Mutating a minibinder against a PSMD12/CSN4-like domain

The target, a PSMD12/CSN4-like N-terminal domain-containing protein from Pentapetalae: MESVFASASTITDQRQKIEQYKHILSSVISSNDIVQAKKFIDHMLSDDVPLVVSRQLLQTFAHELGRLEPETQKEIAHYTLSQIQPRVVSFEEQRETC

The starting binder, an 80-residue minibinder: MSRRRRERAYRRILRIARFIRRLRREDGLDEEEFLYHFREALEEAFEIIKSGPADRRTISAVLEIIVDFFDILLELRKRQ

The predicted pose of the binder on its target:
Amino acid sequence: MESVFASASTITDQRQKIEQYKHILSSVISSNDIVQAKKFIDHMLSDDVPLVVSRQLLQTFAHELGRLEPETQKEIAHYTLSQIQPRVVSFEEQRETC
Amino acid sequence: MSRRRRERAYRRILRIARFIRRLRREDGLDEEEFLYHFREALEEAFEIIKSGPADRRTISAVLEIIVDFFDILLELRKRQ
């Protein structure tokens, strides 16, 4: 999984980068593997992925979520919320020049 | 009973979503103010999902709130 993310992150064209990540996401969703989905969410929300790309991937994820089992959908929502919270704190801290 | 709880959770999430969309239209909103309000909204959404029987429409609504977060953040950063 990490090698696939590393390869996608090196793509310089934003449009091609988004399409490659969407391809990875489609594979993750088709697998019904919650561990892979959580790893995708971790990477999508990391500093390695530009905000514009994260936004596109999250929107795609939201549209595709119904293909997962209901318990998995709830777990994904919980996990995504739990990962966004520290990201918001990090954005607030970036205003300080320490 | 279960249906009533699911409906209540959904309506609470929709109230949060409307609040976030109202912030988006607010003149003079800056990133610091937005992040402050969004953090409180996020905490409320987390408790609703954690504590209740969230159904598919409620989960979808939560994810749309997170999409709105990125949209608004990007809009605010374009103005700077």

The site is almost entirely helical. Target residues L45, L51, L58, L65, L81, I84, V88 and F91 form a hydrophobic surface, accompanied by the charged R55, K74, E92 and R95. The binder covers it with its second helix, including L35, L42, F46 and I49, and its third, including L63, I66, F70 and L74. The loop between them reaches target K74.

All structures and outcomes here are computed predictions, unverified by measurement. Each mutant is made from the running best, initially the starting binder, and every mutation is in the binder.

The first mutant carries E31→R and I49→V on the second helix, where E31 grazes target F91 and I49 rests against target K74 and H78. The resulting complex is likely tighter than the starting one, and both mutations are kept. R31 forms salt bridges with target E92 and E96, despite the nearby positive charge of R95, while V49 meets target H78 and L81. Either the charge pairing or the smaller side chain could help, although binder R39 loses its bridge to target E92.

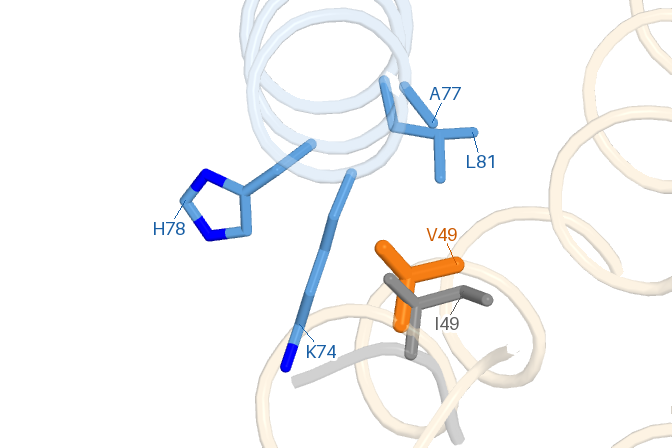
I49→V beside target K74, A77, H78 and L81, with the old side chain gray, the new one orange and target residues blue. In every panel, a dashed line is a polar contact in that particular model; some don't hold up in repeat predictions, and the text doesn't count them.

On the third helix come V62→I and F70→Y. V62 touches target L81, and F70 lies against target L51, S54, R55 and F91. With these mutations, affinity will probably stay put, so the running best stands. I62 still touches target L81, and Y70 sits among target L45, L51, L58 and I84, hydrogen bonding to R87. That bond may merely repay the cost of taking a hydroxyl out of water.

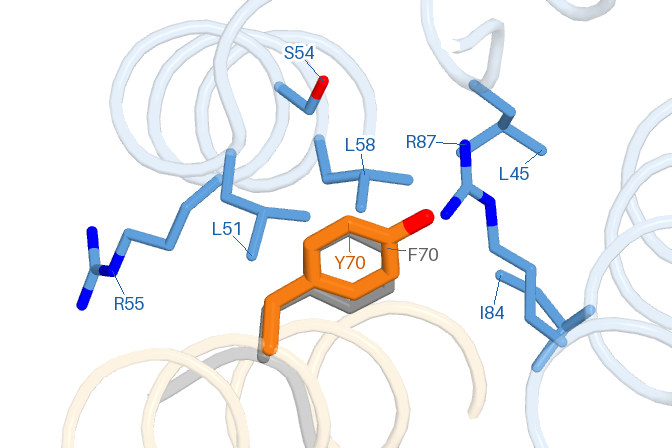
F70→Y among target L45, L51, R55, L58, I84 and R87.

L35→Y and L42→A replace second-helix leucines, of which L35 contacts target E92 and L42 lightly brushes target L81, I84 and V88. Binding is expected to fall far below that of the running best, and the mutant is dropped. It cannot be placed reliably on the target, so there are no contacts to interpret. Alanine may leave a hydrophobic gap, or tyrosine may be too bulky.

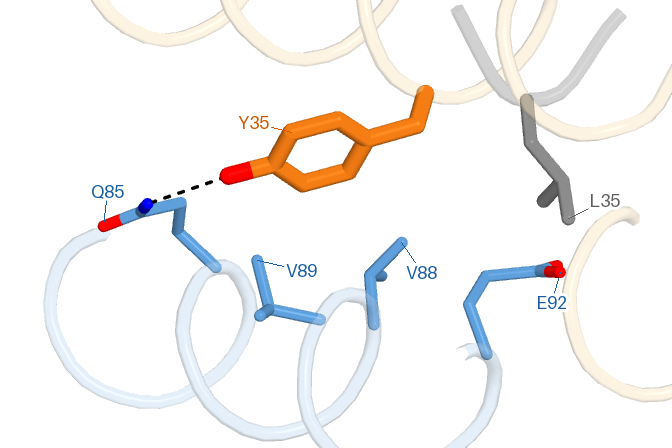
L35→Y with target Q85, V88, V89 and E92.

E32→D shortens a second-helix residue with no lasting target contact, while L63→M changes a third-helix residue lying against target A62, L65 and T80. The predicted affinity exceeds that of the running best, and both are carried forward. D32 also lacks a steady partner, M63 meets target A62, L65 and A77, and binder F69 and F70 gain contact with target I84. Flexible methionine may let the helix settle, though its effect is not isolated.

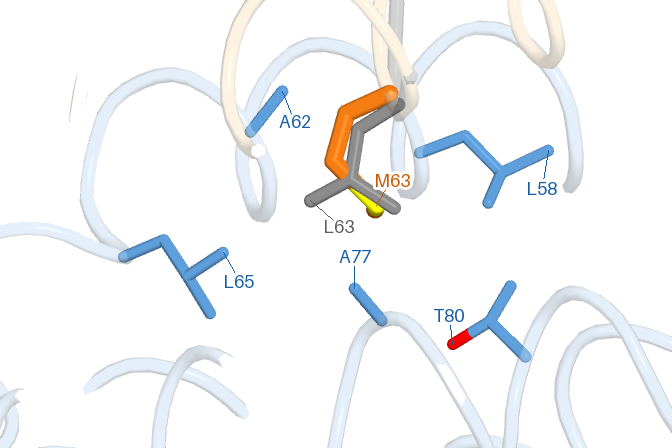
L63→M near target L58, A62, L65, A77 and T80.

K50→L and G52→Y lie where the second helix runs into the loop. K50 leans on target H78, and the G52 backbone hydrogen bonds to target K74. This complex is likely much looser, and the running best is retained. No trustworthy bound arrangement emerges. Glycine allows backbone angles that tyrosine resists, so loop strain is one possibility, and the loss of lysine is another.

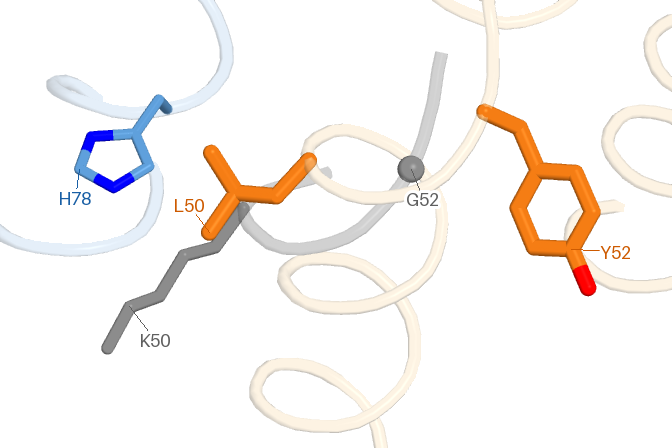
K50→L and G52→Y with target H78.

R31→V changes an arginine that, in the current running best, only skims target Q94. Affinity will probably increase, and valine is adopted. V31 rests against target R95, and binder A54 gains contact with target P70, E71 and K74. A small neutral side chain plausibly suits the neighborhood of target R95 better than another positive charge, especially as the earlier salt bridges do not persist.

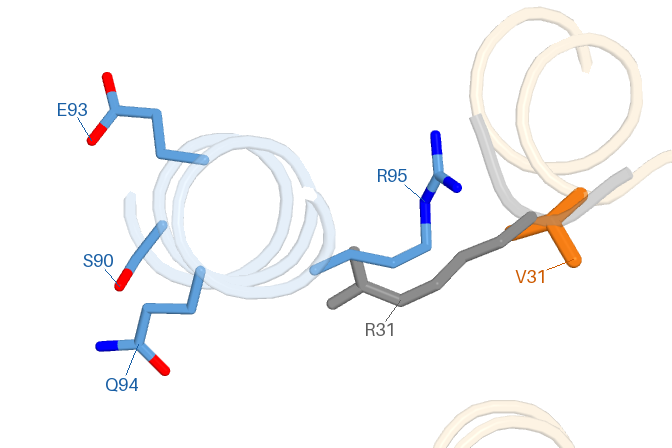
R31→V near target S90, E93, Q94 and R95.

The next mutant pairs R56→N, early in the third helix, with Q80→K at the binder's end. R56 grazes target G66 and Q73, and Q80 has no steady partner. Binding is expected to stay about level, and neither is kept. N56 makes the same faint contacts and K80 remains unengaged, which may explain the indifference.

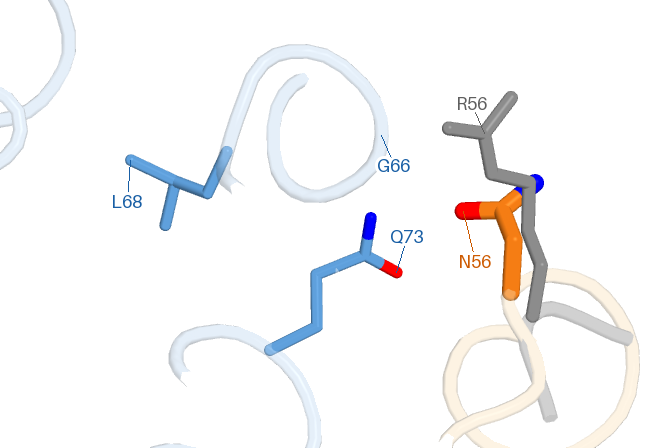
R56→N beside target G66, L68 and Q73.

G52→I and F70→W enlarge the loop glycine bonded to target K74 and the ring that now meets target L45, L51, S54, R55, L58 and I84. The predicted affinity trails that of the running best by a wide margin, so the pair is discarded. I52 keeps the backbone bond, and W70 keeps those neighbors, adding target R87 and a hydrogen bond to S54. Binder K50 loses target H78, but the contacts hardly explain so large a drop. Loop strain or crowding by tryptophan could be responsible.

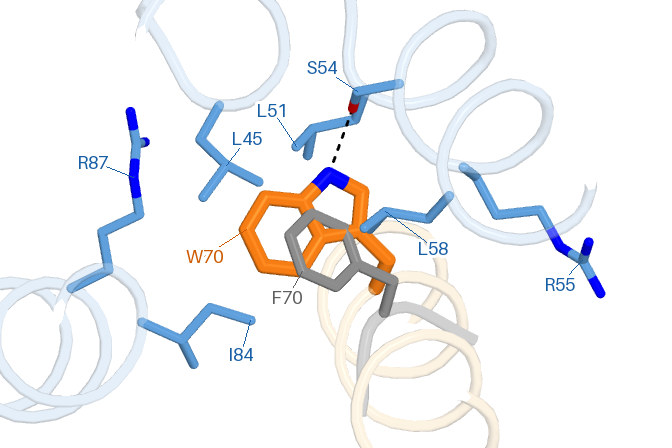
F70→W among target L45, L51, S54, L58, I84 and R87.

E47→Q removes a charge from a second-helix position with no stable target contact. The complex is likely no different in strength, and the running best stays. Q47 finds no partner either, suggesting that this charge matters little to the interface.

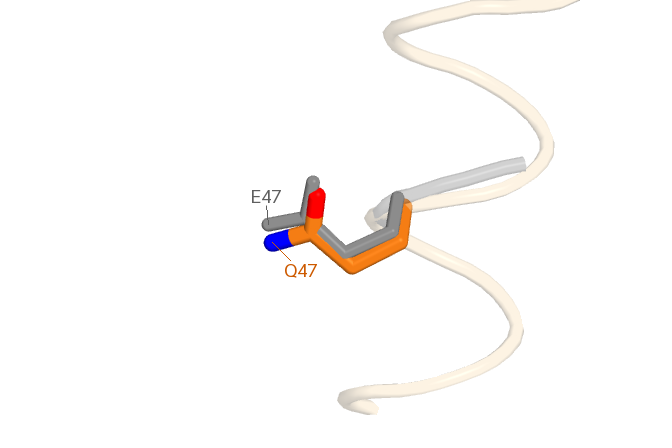
E47→Q, with no target residue close enough to draw.

A45→W and K50→S also fall on the second helix, where A45 just reaches target L81 and K50 lies against target H78. Affinity will probably decrease sharply, and the mutant is set aside. W45 contacts target A77 and L81, but S50 scarcely reaches H78. Binder A54 loses target P70 and E71, and binder M63 loses target L65. Tryptophan may wedge the surfaces apart, or serine may be too short to replace lysine.

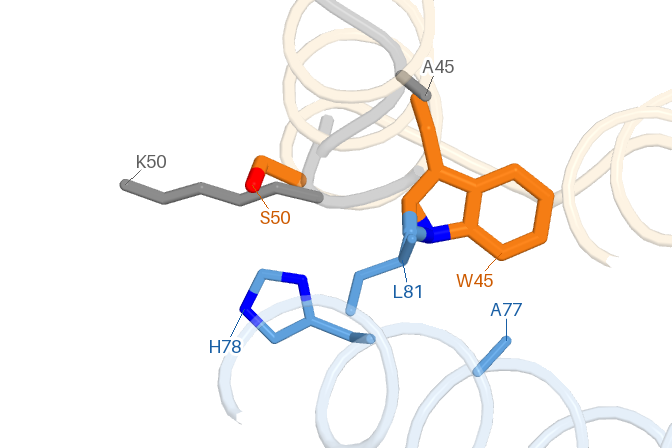
A45→W and K50→S beside target A77, H78 and L81.

E43→K reverses a second-helix charge that grazes target Q85, and L74→A trims a third-helix leucine touching target L51, V52 and R55. Binding is expected to decrease greatly, leaving the running best in place. K43 has no steady contact, and A74 retains only target L51. Lost hydrophobic coverage is a plausible cause, although the charge reversal may contribute.

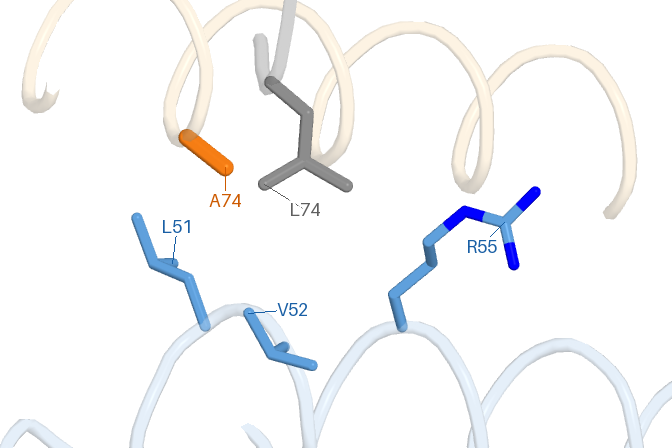
L74→A with target L51, V52 and R55.

L74→N alone replaces the same leucine, next to target L51, V52 and R55, with a polar residue of similar size. Its computed affinity falls far short of the running best's, so leucine stays. N74 makes only a glancing contact with target L51. Together with the alanine mutant, this suggests that the position needs both reach and hydrophobic character.

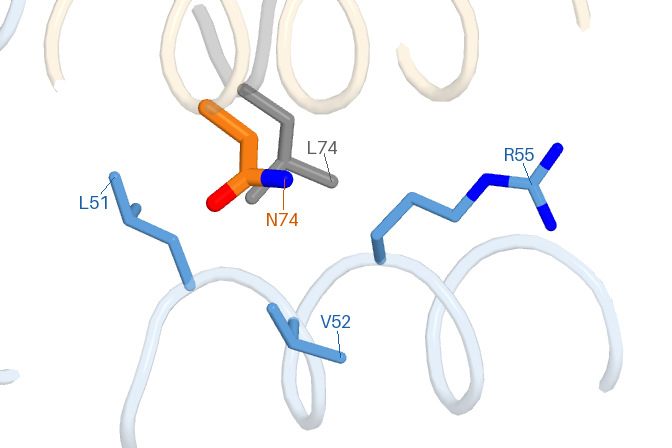
L74→N with target L51, V52 and R55.

I66→V and F70→M alter the middle of the third helix. I66 contacts target L58, T80, L81 and I84, and F70 spans target L45, L51, S54, R55, L58 and I84. The complex is likely far looser, and neither mutation is retained. V66 keeps only target T80 and I84, and M70 only target L45, R55 and L58, while binder A54 loses its contacts. The smaller residues probably underfill the hydrophobic center, though their shares cannot be separated.

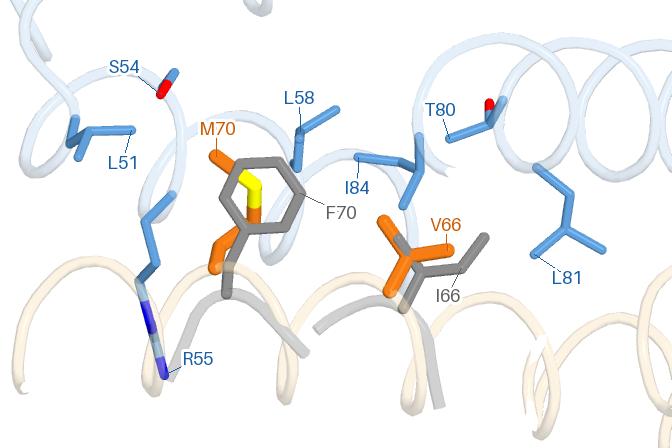
F70→M and I66→V near target L51, R55, L58, T80, L81 and I84.

P53→H changes a loop residue that brushes target K74, and R77→K a third-helix residue resting on target L51. Affinity will probably rise, and this mutant becomes the running best. Neither new residue holds a steady target contact. Binder A45, F46 and V49 gain target L81, Q85 and A77, respectively, while other contacts lapse, including binder G52's backbone bond. The binder may sit differently, but the contacts give no clear explanation.

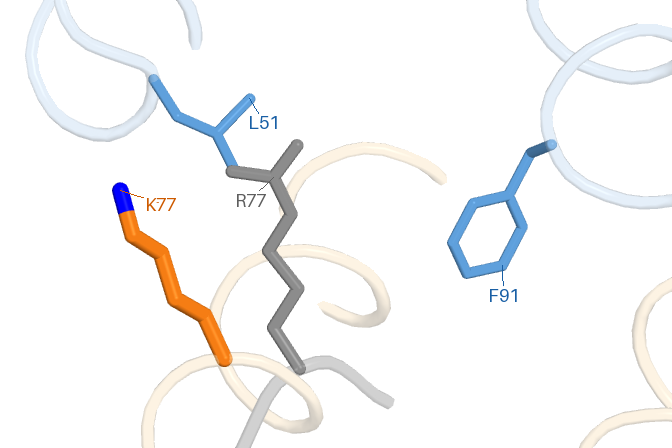
R77→K near target L51 and F91.

L35→W and L76→M change a leucine on each binding helix. Both touch target F91, and L35 also meets target E92. Binding is expected to weaken greatly, so both leucines remain. W35 adds target V88, M76 has no lasting contact, and binder S60 and E64 lose their hold on target A62. Both mutants with an aromatic residue at 35 fare poorly, hinting at limited room, but each carries another mutation.

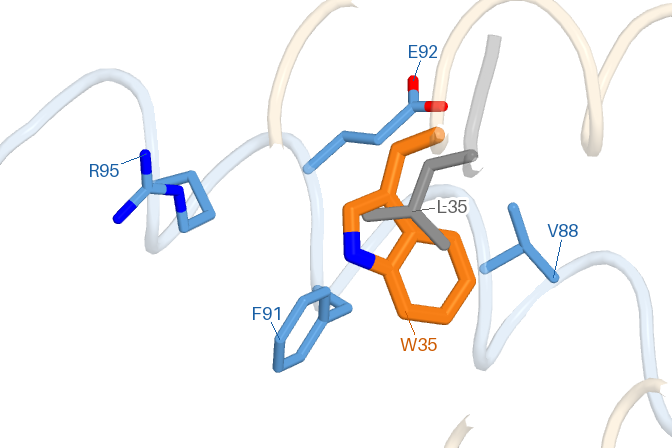
L35→W beside target V88, F91, E92 and R95.

A54→V enlarges a loop residue now grazing target K74, while E64→K replaces a third-helix glutamate that touches target A62 and hydrogen bonds to H63. The modelled affinity lags far behind the running best's, and the pair is dropped. V54 settles against target K74, but K64 has no steady partner. Losing the glutamate's hydrogen bond may matter, as may putting a branched residue in the loop.

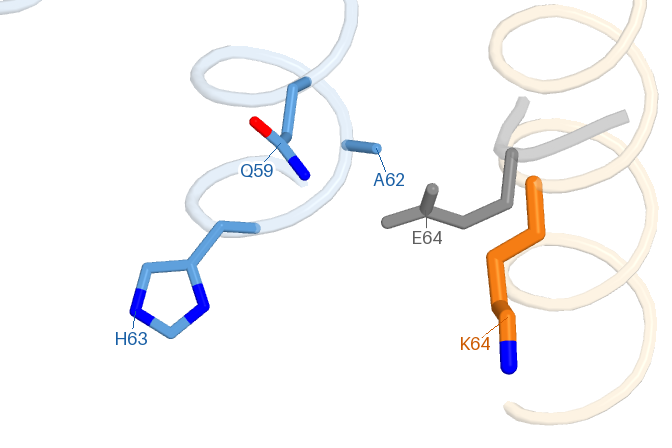
E64→K near target Q59, A62 and H63.

R56→K and D71→I both lie on the third helix, where R56 rests on target G66 and D71 forms a salt bridge with target R55. The complex is likely tighter, and both are carried forward. K56 hydrogen bonds to the backbone of target G66 and L68, touches P70, and bonds through its own backbone to target Q73. I71 lies along target R55 and Q59. Lysine may fit these backbone carbonyls better than arginine or asparagine, and nonpolar contact may make up for the lost bridge, but neither mutation is tested alone.

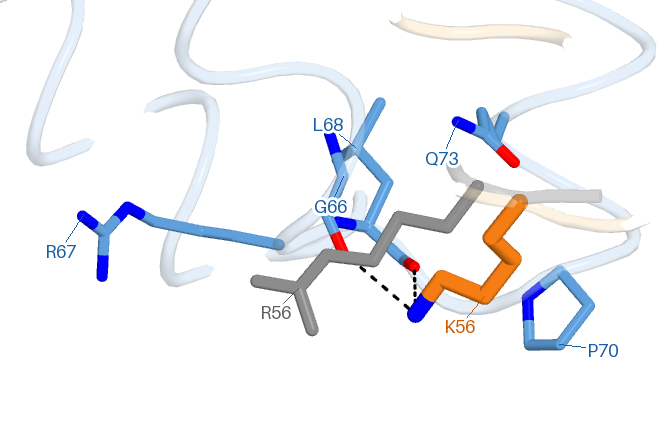
R56→K beside target G66, R67, L68, P70 and Q73.

F46→M replaces a second-helix ring touching target H78, L81, S82 and Q85, and L76→V shortens a residue that now only skims target F91. Affinity will probably hold steady, so the running best is unchanged. M46 keeps only target L81, V76 still skims target F91, and binder R39 gains contact with target E92. The ring's wider contacts may be worth little, or their loss may be offset.

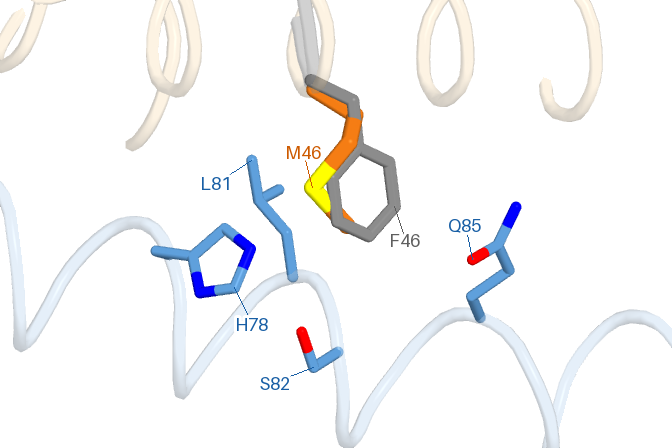
F46→M near target H78, L81, S82 and Q85.

The overall best design carries E31→V, E32→D, I49→V, P53→H, R56→K, L63→M, D71→I and R77→K, and is predicted to bind far better than the starting binder.

Its sequence: MSRRRRERAYRRILRIARFIRRLRREDGLDVDEFLYHFREALEEAFEIVKSGHADKRTISAVMEIIVDFFIILLELKKRQ

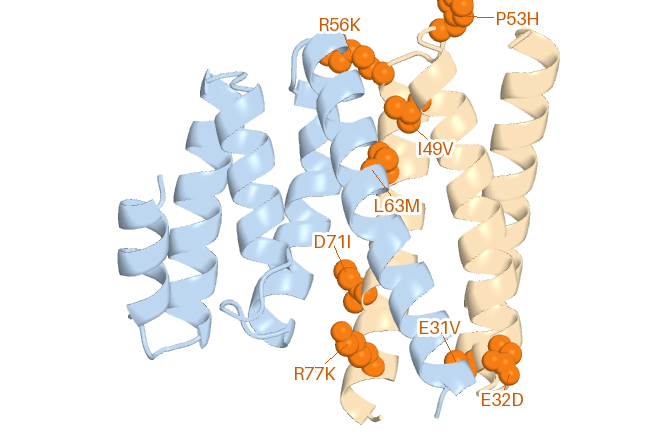
The whole final complex, with the target pale blue, the binder pale orange and side chains that differ from the start as orange spheres.

Against this target, the predictions favor a well-filled hydrophobic face. On the binder's third helix, that means methionine at 63 against target L65 and A77, isoleucine at 66 against target L81, and phenylalanine at 70 among target L45, L58 and I84, with tyrosine apparently tolerated. Leucine at 74, over target L51, has the most direct support. On the second helix, they favor leucines at 35 and 42 and small nonpolar residues at 31, 45 and 49, while 46 appears to accept phenylalanine or methionine.

Around that face, the favored binder offers K56 to the target backbone at G66 and L68, keeps E64 beside target H63, and lays I71 along target R55. In the final model, binder D32, R39 and E75 form salt bridges with target R95, E92 and R55, respectively.

The predictions argue against a small or polar residue at binder position 74. With less certainty, because the mutations come in pairs, they also discourage shrinking 42, 66 or 70, placing large rings at 35 or 45 or tryptophan at 70, reversing the charge at 64, and replacing binder K50 or G52.